Designing a minibinder against a Vibrio NUDIX domain-containing protein

The target is a NUDIX domain-containing protein from Vibrio.

Target sequence: MIVTVDIIPFRLSGCADKGLEVLLIKRSNPERPYHGVWALPGGFVFDKDMTDEGGRPADENFEAARRRICREKIHTYPRHFSEAFVDGDPKRDPEDWSLNITHYALVDRNNKEQIDNAGVPECHLKWFPLQAILDGEETLAFDHQKMIEKAWQKLRASIEYVYTLASDEVTFFQNCLRG

Starting binder sequence: QSEEERLRRTSRILRNLIKVARKVIPKFDEEDRKEINRVIAESEAALKKGDLKIVFQALLRMLLLLAIAYEYRAEQ

Every structure and outcome here is a computed prediction, not a measurement.

Problem: Is the starting binder, our first baseline, improved by p.Ala67Arg and p.Glu71Tyr in its third helix?

Solution: It appears not; predicted binding worsens sharply. Ala67 rests against the target's Ser158 and Ile159, while Glu71 hydrogen-bonds to Ser82, Tyr104 and Ser158. Arg67 reaches the target's Tyr104 and Leu155, but Tyr71 finds no lasting partner and the binder shifts. Crowding at 67, lost hydrogen bonds at 71, or both may be responsible.

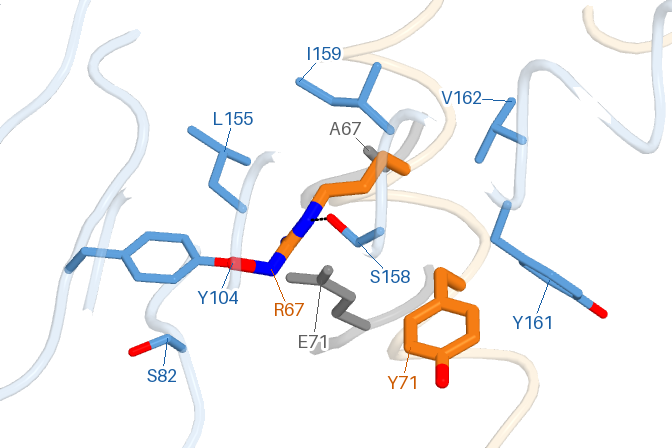
The swaps p.Ala67Arg and p.Glu71Tyr, old side chains gray and new ones orange, with target residues including Tyr104, Ser158 and Ile159 in blue. Throughout, dashed lines are the polar contacts of just the one model drawn; the text goes by what most predictions agree on, which may be fewer bonds.

Problem: Do p.Leu60Met, p.Arg61Glu and p.Leu65Tyr, all in the third helix, improve complementarity with the target?

Solution: Yes, predicted binding improves. Met60 keeps leucine's contact with the target's Leu12. Arg61 only grazes that residue, whereas Glu61 lies against it and forms a salt bridge with the target's Arg109. Tyr65 turns a glancing contact with the target's Leu106 into firmer packing. Matched charges and fuller packing could both help. All three swaps enter the baseline.

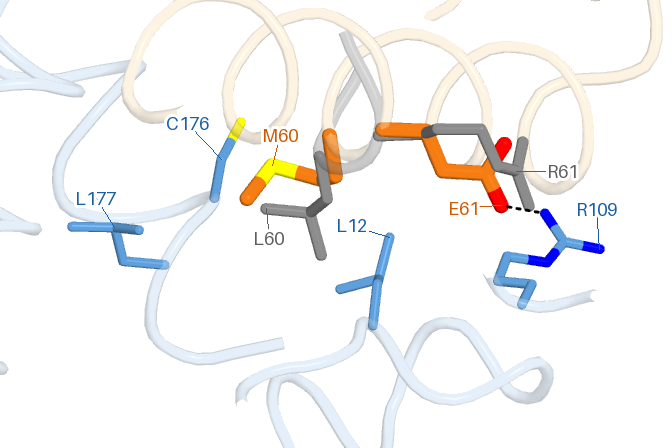
The swaps p.Arg61Glu and p.Leu60Met, with the target's Leu12, Arg109, Cys176 and Leu177.

Problem: What is your best estimate of whether p.Leu63Lys and p.Glu71Asp, in the third helix, strengthen, weaken or preserve binding?

Solution: They weaken it greatly, by this estimate. The variant cannot be placed reliably on the target, so its contacts are unknown. In the baseline, Leu63 sits against the target's Ile159, Val162 and Tyr163, a hydrophobic patch where a charged lysine is probably costly. Asp71 shortens the side chain but keeps the negative charge that Glu71 holds near the target's Glu83.

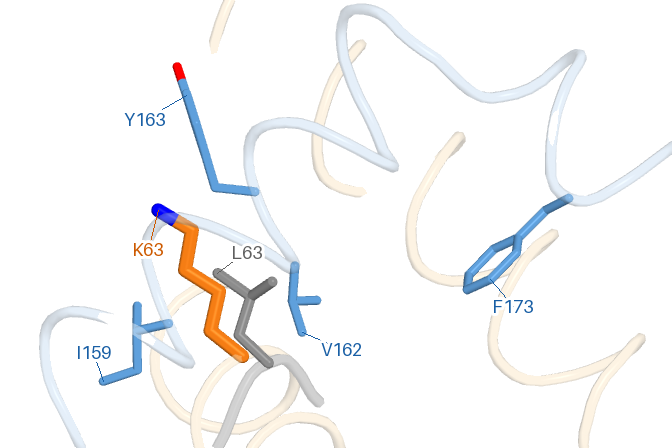
The swap p.Leu63Lys, with the target's Ile159, Val162, Tyr163 and Phe173.

Problem: Does predicted binding get worse or better with p.Arg9Glu in the first helix and p.Ala67Gln and p.Ala69Gln in the third?

Solution: Much worse, most likely. Position 9 has little contact either way. Gln69 hydrogen-bonds to the target's His80, which alanine only brushes, but Gln67 keeps just Ser158 and loses Ile159. The binder shifts, giving up packing on the target's Leu165 and Ala166. A shift has now accompanied both enlargements of Ala67, suggesting little room there.

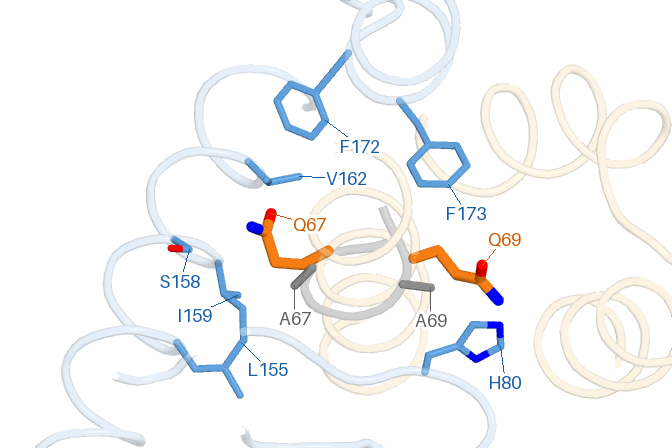
The swaps p.Ala67Gln and p.Ala69Gln, with target residues including His80, Ser158 and Ile159.

Problem: Should I expect p.Glu35Gln in the second helix and p.Leu64Arg in the third to boost binding?

Solution: No, expect a steep decline, with no dependable model of the complex. Baseline Leu64 nestles among the target's Leu12, Leu20, Leu106 and Leu155, where arginine would probably bury a charge. Neutralizing Glu35 removes a possible repulsion from the target's Asp108, but also a salt bridge with Arg79.

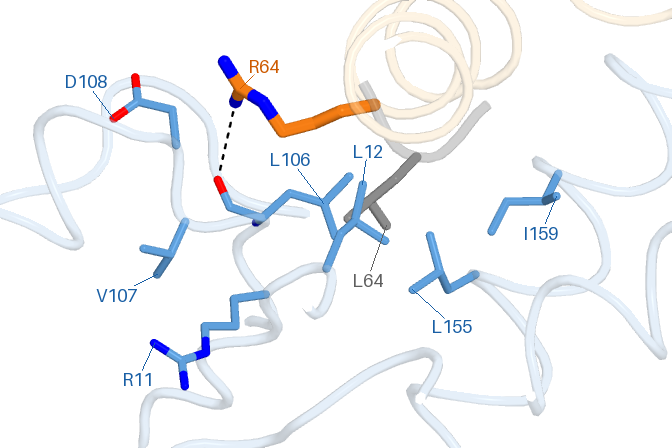
The swap p.Leu64Arg, with target residues including Leu12, Leu106 and Leu155.

Problem: With p.Leu17Phe in the first helix and p.Ile68Ser in the third, does the variant retain, exceed or fall short of the baseline's predicted binding?

Solution: It falls far short. Phe17 extends leucine's contact with the target's Ala166 to Val162 and Tyr163. Ile68 touches the target's His80, Tyr104, Leu106 and Leu155; Ser68 keeps Leu106 and hydrogen-bonds to His80 but loses the rest. That bond may be poor payment for hydrophobic packing, though Phe17 could share the blame.

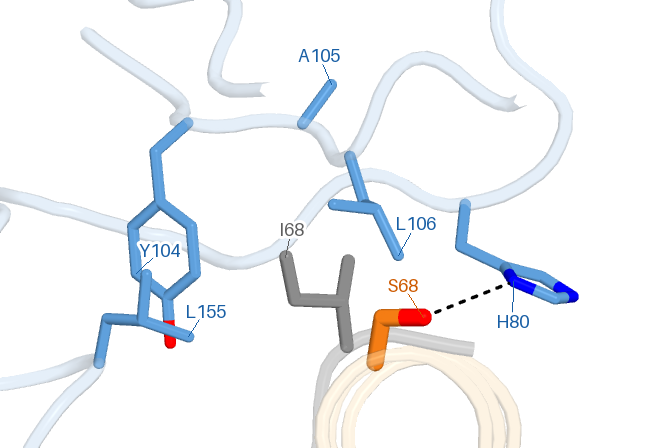
The swap p.Ile68Ser, with target residues including His80, Tyr104, Leu106 and Leu155.

Problem: Is the binder improved by p.Arg38Gln in the second helix and p.Gln57His in the third?

Solution: It appears so; predicted binding strengthens. Gln38 gives up arginine's salt bridge with the target's Asp108 and only skims Arg109, against which the binder's Val39 now settles. His57 trades glutamine's backbone hydrogen bonds to the target's Ser13 and Ala16 for packing on Leu12. The binder's Glu61 loses its salt bridge too, so added packing may outweigh these polar contacts. Both swaps join the baseline.

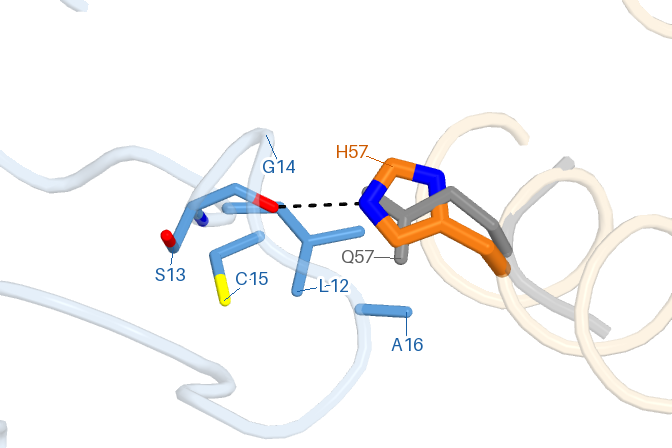
The swap p.Gln57His, with the target's Leu12 through Ala16.

Problem: Do p.Arg9Glu in the first helix and p.Leu63Gln in the third improve complementarity with the target?

Solution: No, predicted binding worsens. In this baseline, Arg9 pairs with the target's Glu169 and leans on Phe172; Glu9 holds neither. Gln63 stays against the target's Ile159 and Tyr163, hydrogen-bonding to the latter, but loses leucine's contacts with Val162 and Phe173. Either the charge reversal or a polar group in a greasy patch could explain the decline.

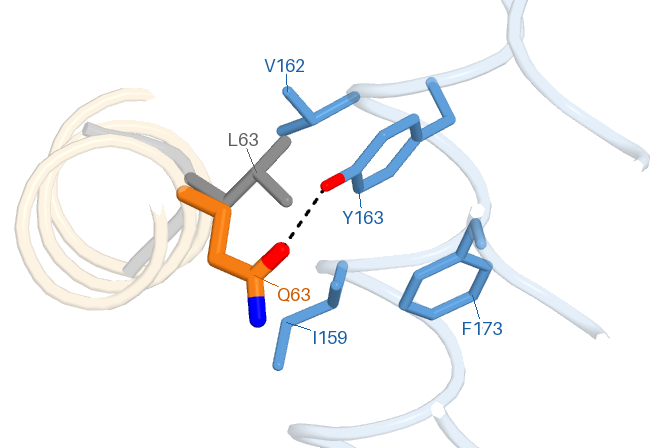
The swap p.Leu63Gln, with the target's Ile159, Val162, Tyr163 and Phe173.

Problem: Would you estimate that p.Leu17Phe and p.Val20Ala in the first helix, with p.Glu61Arg in the third, strengthen, weaken or preserve binding?

Solution: They weaken it considerably, by this estimate. Phe17 adds the target's Glu169 to leucine's contacts, Val162 and Ala166, while position 20 moves from Leu165 to Phe173. The binder's Asn16 loses its backbone hydrogen bond to the target's Ala166. Arg61 still touches the target's Leu12 but returns a positive charge to the neighborhood of Arg109. Disturbed first-helix packing and repulsion are both plausible causes.

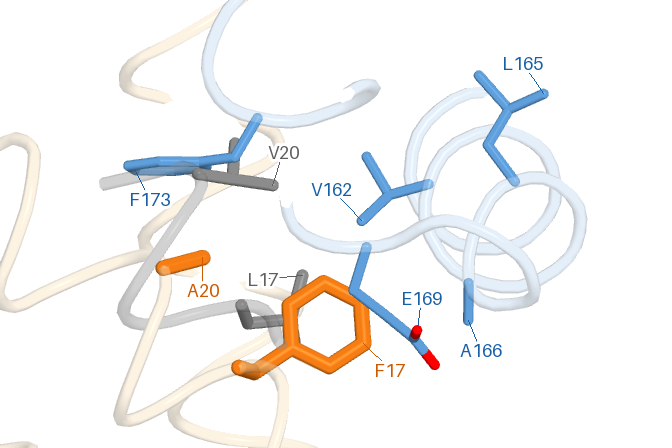
The swaps p.Leu17Phe and p.Val20Ala, with target residues including Val162, Leu165, Ala166 and Phe173.

Problem: Can you tell me whether predicted binding gets worse or better with p.Leu66Ala and p.Ala69Arg in the third helix?

Solution: Worse, most likely. Ala66 still meets the target's Val162, though with less hydrophobic surface than leucine offers. Arg69 keeps alanine's contact with the target's His80 and adds a hydrogen bond, while the binder's Val20 slips off Leu165. Thinner packing may be the cost, but the contacts do not settle it.

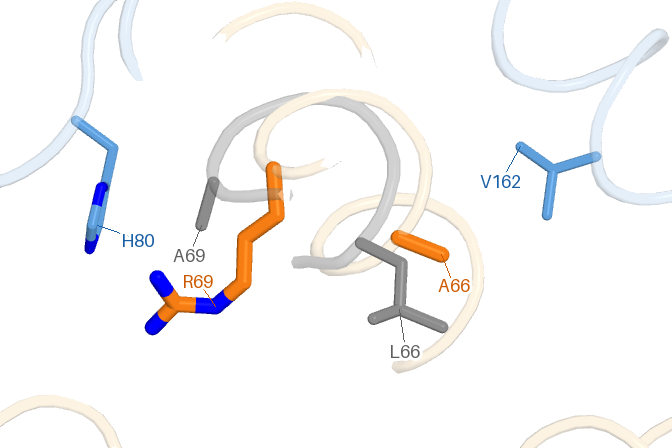
The swaps p.Ala69Arg and p.Leu66Ala, with the target's His80 and Val162.

Problem: Should I expect a boost in binding from p.Leu17Ile in the first helix and p.His57Ala and p.Leu63Val in the third?

Solution: No, expect a large decline. Ile17 keeps leucine's partners, the target's Val162 and Ala166. Ala57 leaves the target's Leu12 and just grazes Ala16. Val63 holds the target's Ile159 and Val162 but no longer reaches Tyr163 or Phe173, suggesting that this position needs length as well as hydrophobicity, although it is not tested alone.

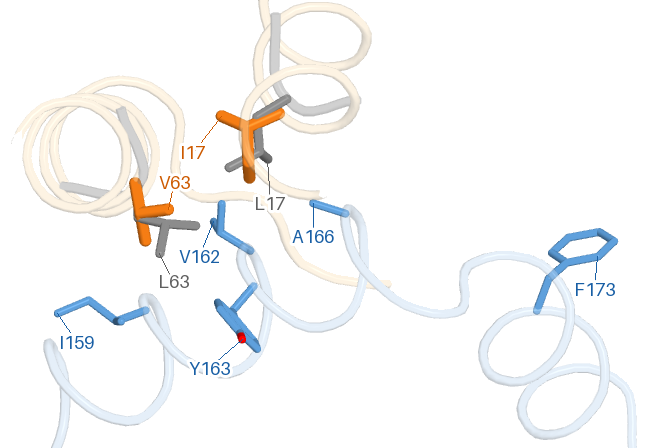
The swaps p.Leu63Val and p.Leu17Ile, with the target's Ile159, Val162, Tyr163, Ala166 and Phe173.

Problem: Does a variant with p.Arg12Glu and p.Leu17Glu in the first helix retain, exceed or fall short of the baseline's predicted binding?

Solution: It falls short by a wide margin. Arg12 lightly touches the target's Ala166, and Glu12 has no stable partner. Glu17 keeps the target's Ala166 but loses Val162. The new carboxylates probably suit neither this nonpolar surface nor the target's nearby Glu169.

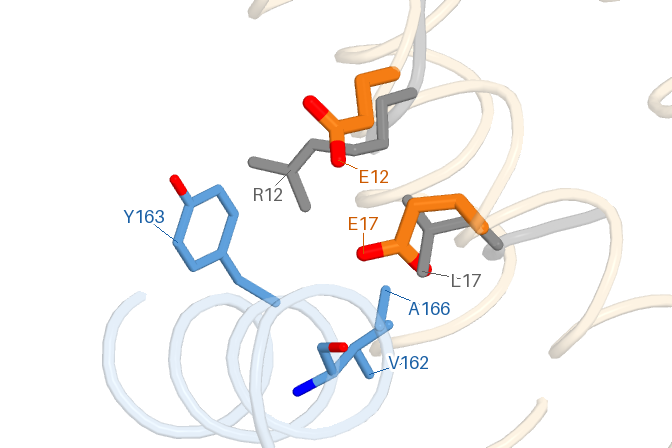
The swaps p.Leu17Glu and p.Arg12Glu, with the target's Val162, Tyr163 and Ala166.

Problem: Is the binder improved by p.Glu61Gln and p.Ala69Leu in the third helix?

Solution: It appears so; predicted binding improves. Gln61 keeps glutamate's packing on the target's Leu12 and adds a hydrogen bond to the Arg109 backbone, something its amide can donate and a carboxylate cannot. Leu69 offers the target's His80 more hydrophobic surface than alanine does. The binder's Tyr70 also comes to lie on the target's Tyr161, Val162 and Leu165. Either swap may contribute, and both enter the baseline.

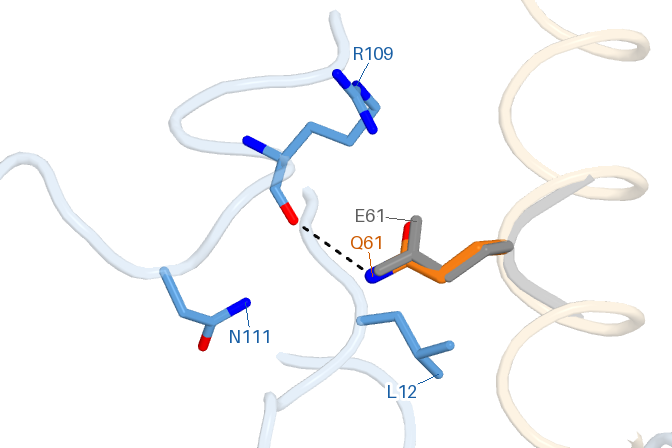
The swap p.Glu61Gln, with the target's Leu12, Arg109 and Asn111.

Problem: Do p.Thr10Ile, p.Gln38Trp and p.His57Gln, in the first, second and third helices respectively, improve complementarity with the target?

Solution: No, predicted binding worsens greatly. Ile10 loses threonine's faint contact with the target's Phe172. Trp38 presses on the target's Arg109, which glutamine only skims, and the binder's Val39 loses that contact. Gln57 keeps histidine's partners, the target's Leu12 and Ser13, and adds Cys15 and Ala16. The binder's Arg9 and Val20 also lose contacts, so a bulky Trp38 may unsettle the wider fit, but the cause is unclear.

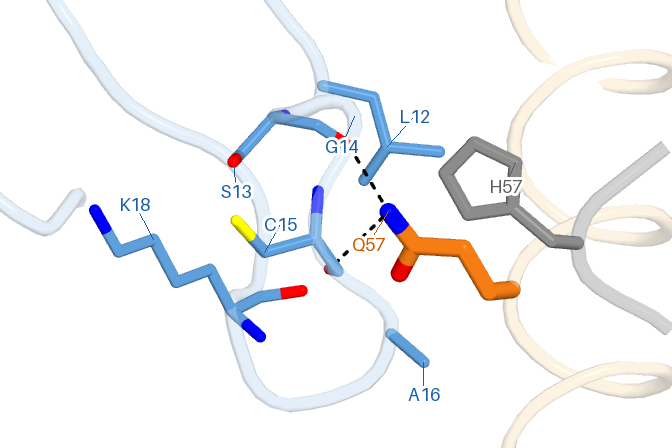
The swap p.His57Gln, with target residues including Leu12, Ser13, Cys15 and Ala16.

Problem: By your best estimate, do p.His57Val and p.Met60Leu in the third helix strengthen, weaken or preserve binding?

Solution: They roughly preserve it, by this estimate. Val57 touches the target's Ala16 instead of Leu12 and Ser13. Leu60 takes up the target's Leu12, leaving methionine's current partners, Cys176 and Leu177. Keeping Leu12 covered may compensate for the losses. The baseline stays as it is.

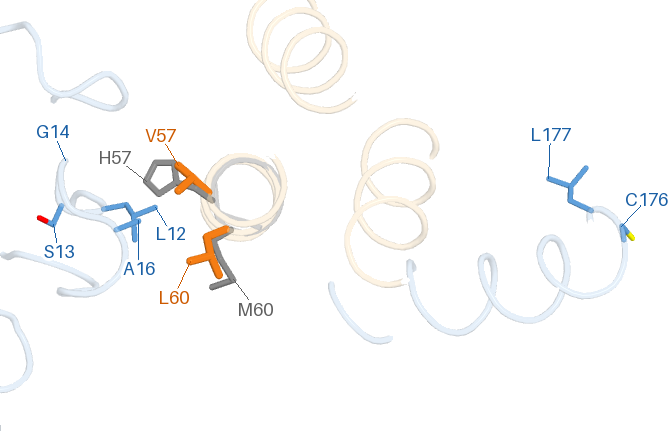
The swaps p.His57Val and p.Met60Leu, with target residues including Leu12, Ala16, Cys176 and Leu177.

The best design comes from round 13 and carries p.Arg38Gln, p.Gln57His, p.Leu60Met, p.Arg61Gln, p.Leu65Tyr and p.Ala69Leu. Its interface is confidently modelled, and it is predicted to bind far better than the starting binder.

Final binder sequence: QSEEERLRRTSRILRNLIKVARKVIPKFDEEDRKEINQVIAESEAALKKGDLKIVFHALMQMLLYLAILYEYRAEQ

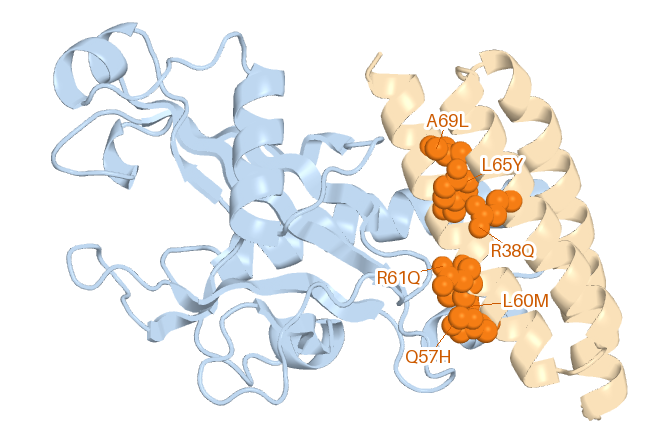
The final complex, target pale blue and binder pale orange, with side chains that differ from the start as orange spheres.

What does this target want? Since swaps always come in groups, preferences at single positions are inferences. The predictions favor a hydrophobic face on the binder's third helix: Leu63 and Leu66 against the target's helix around Val162, Leu64 and Ile68 against its strands, and small Ala67 between them. Around this core they favor binder Gln61 by the target's Arg109, Tyr65 on Leu106, Leu69 on His80, and Glu71 within reach of Lys154 and Ser158. Binder positions 57 and 60 accept either histidine with methionine or valine with leucine.

In the binder's first helix, the predictions favor Leu17 and Val20 against the target's Ala166 and Leu165, with arginines at 9 and 12 facing Glu169. They disfavor charged or polar side chains at binder positions 17, 63, 64 and 68, shrinking 63 or 66, enlarging 67, and possibly tryptophan at 38. A new hydrogen bond appears to be a poor trade when it costs packing in the hydrophobic core.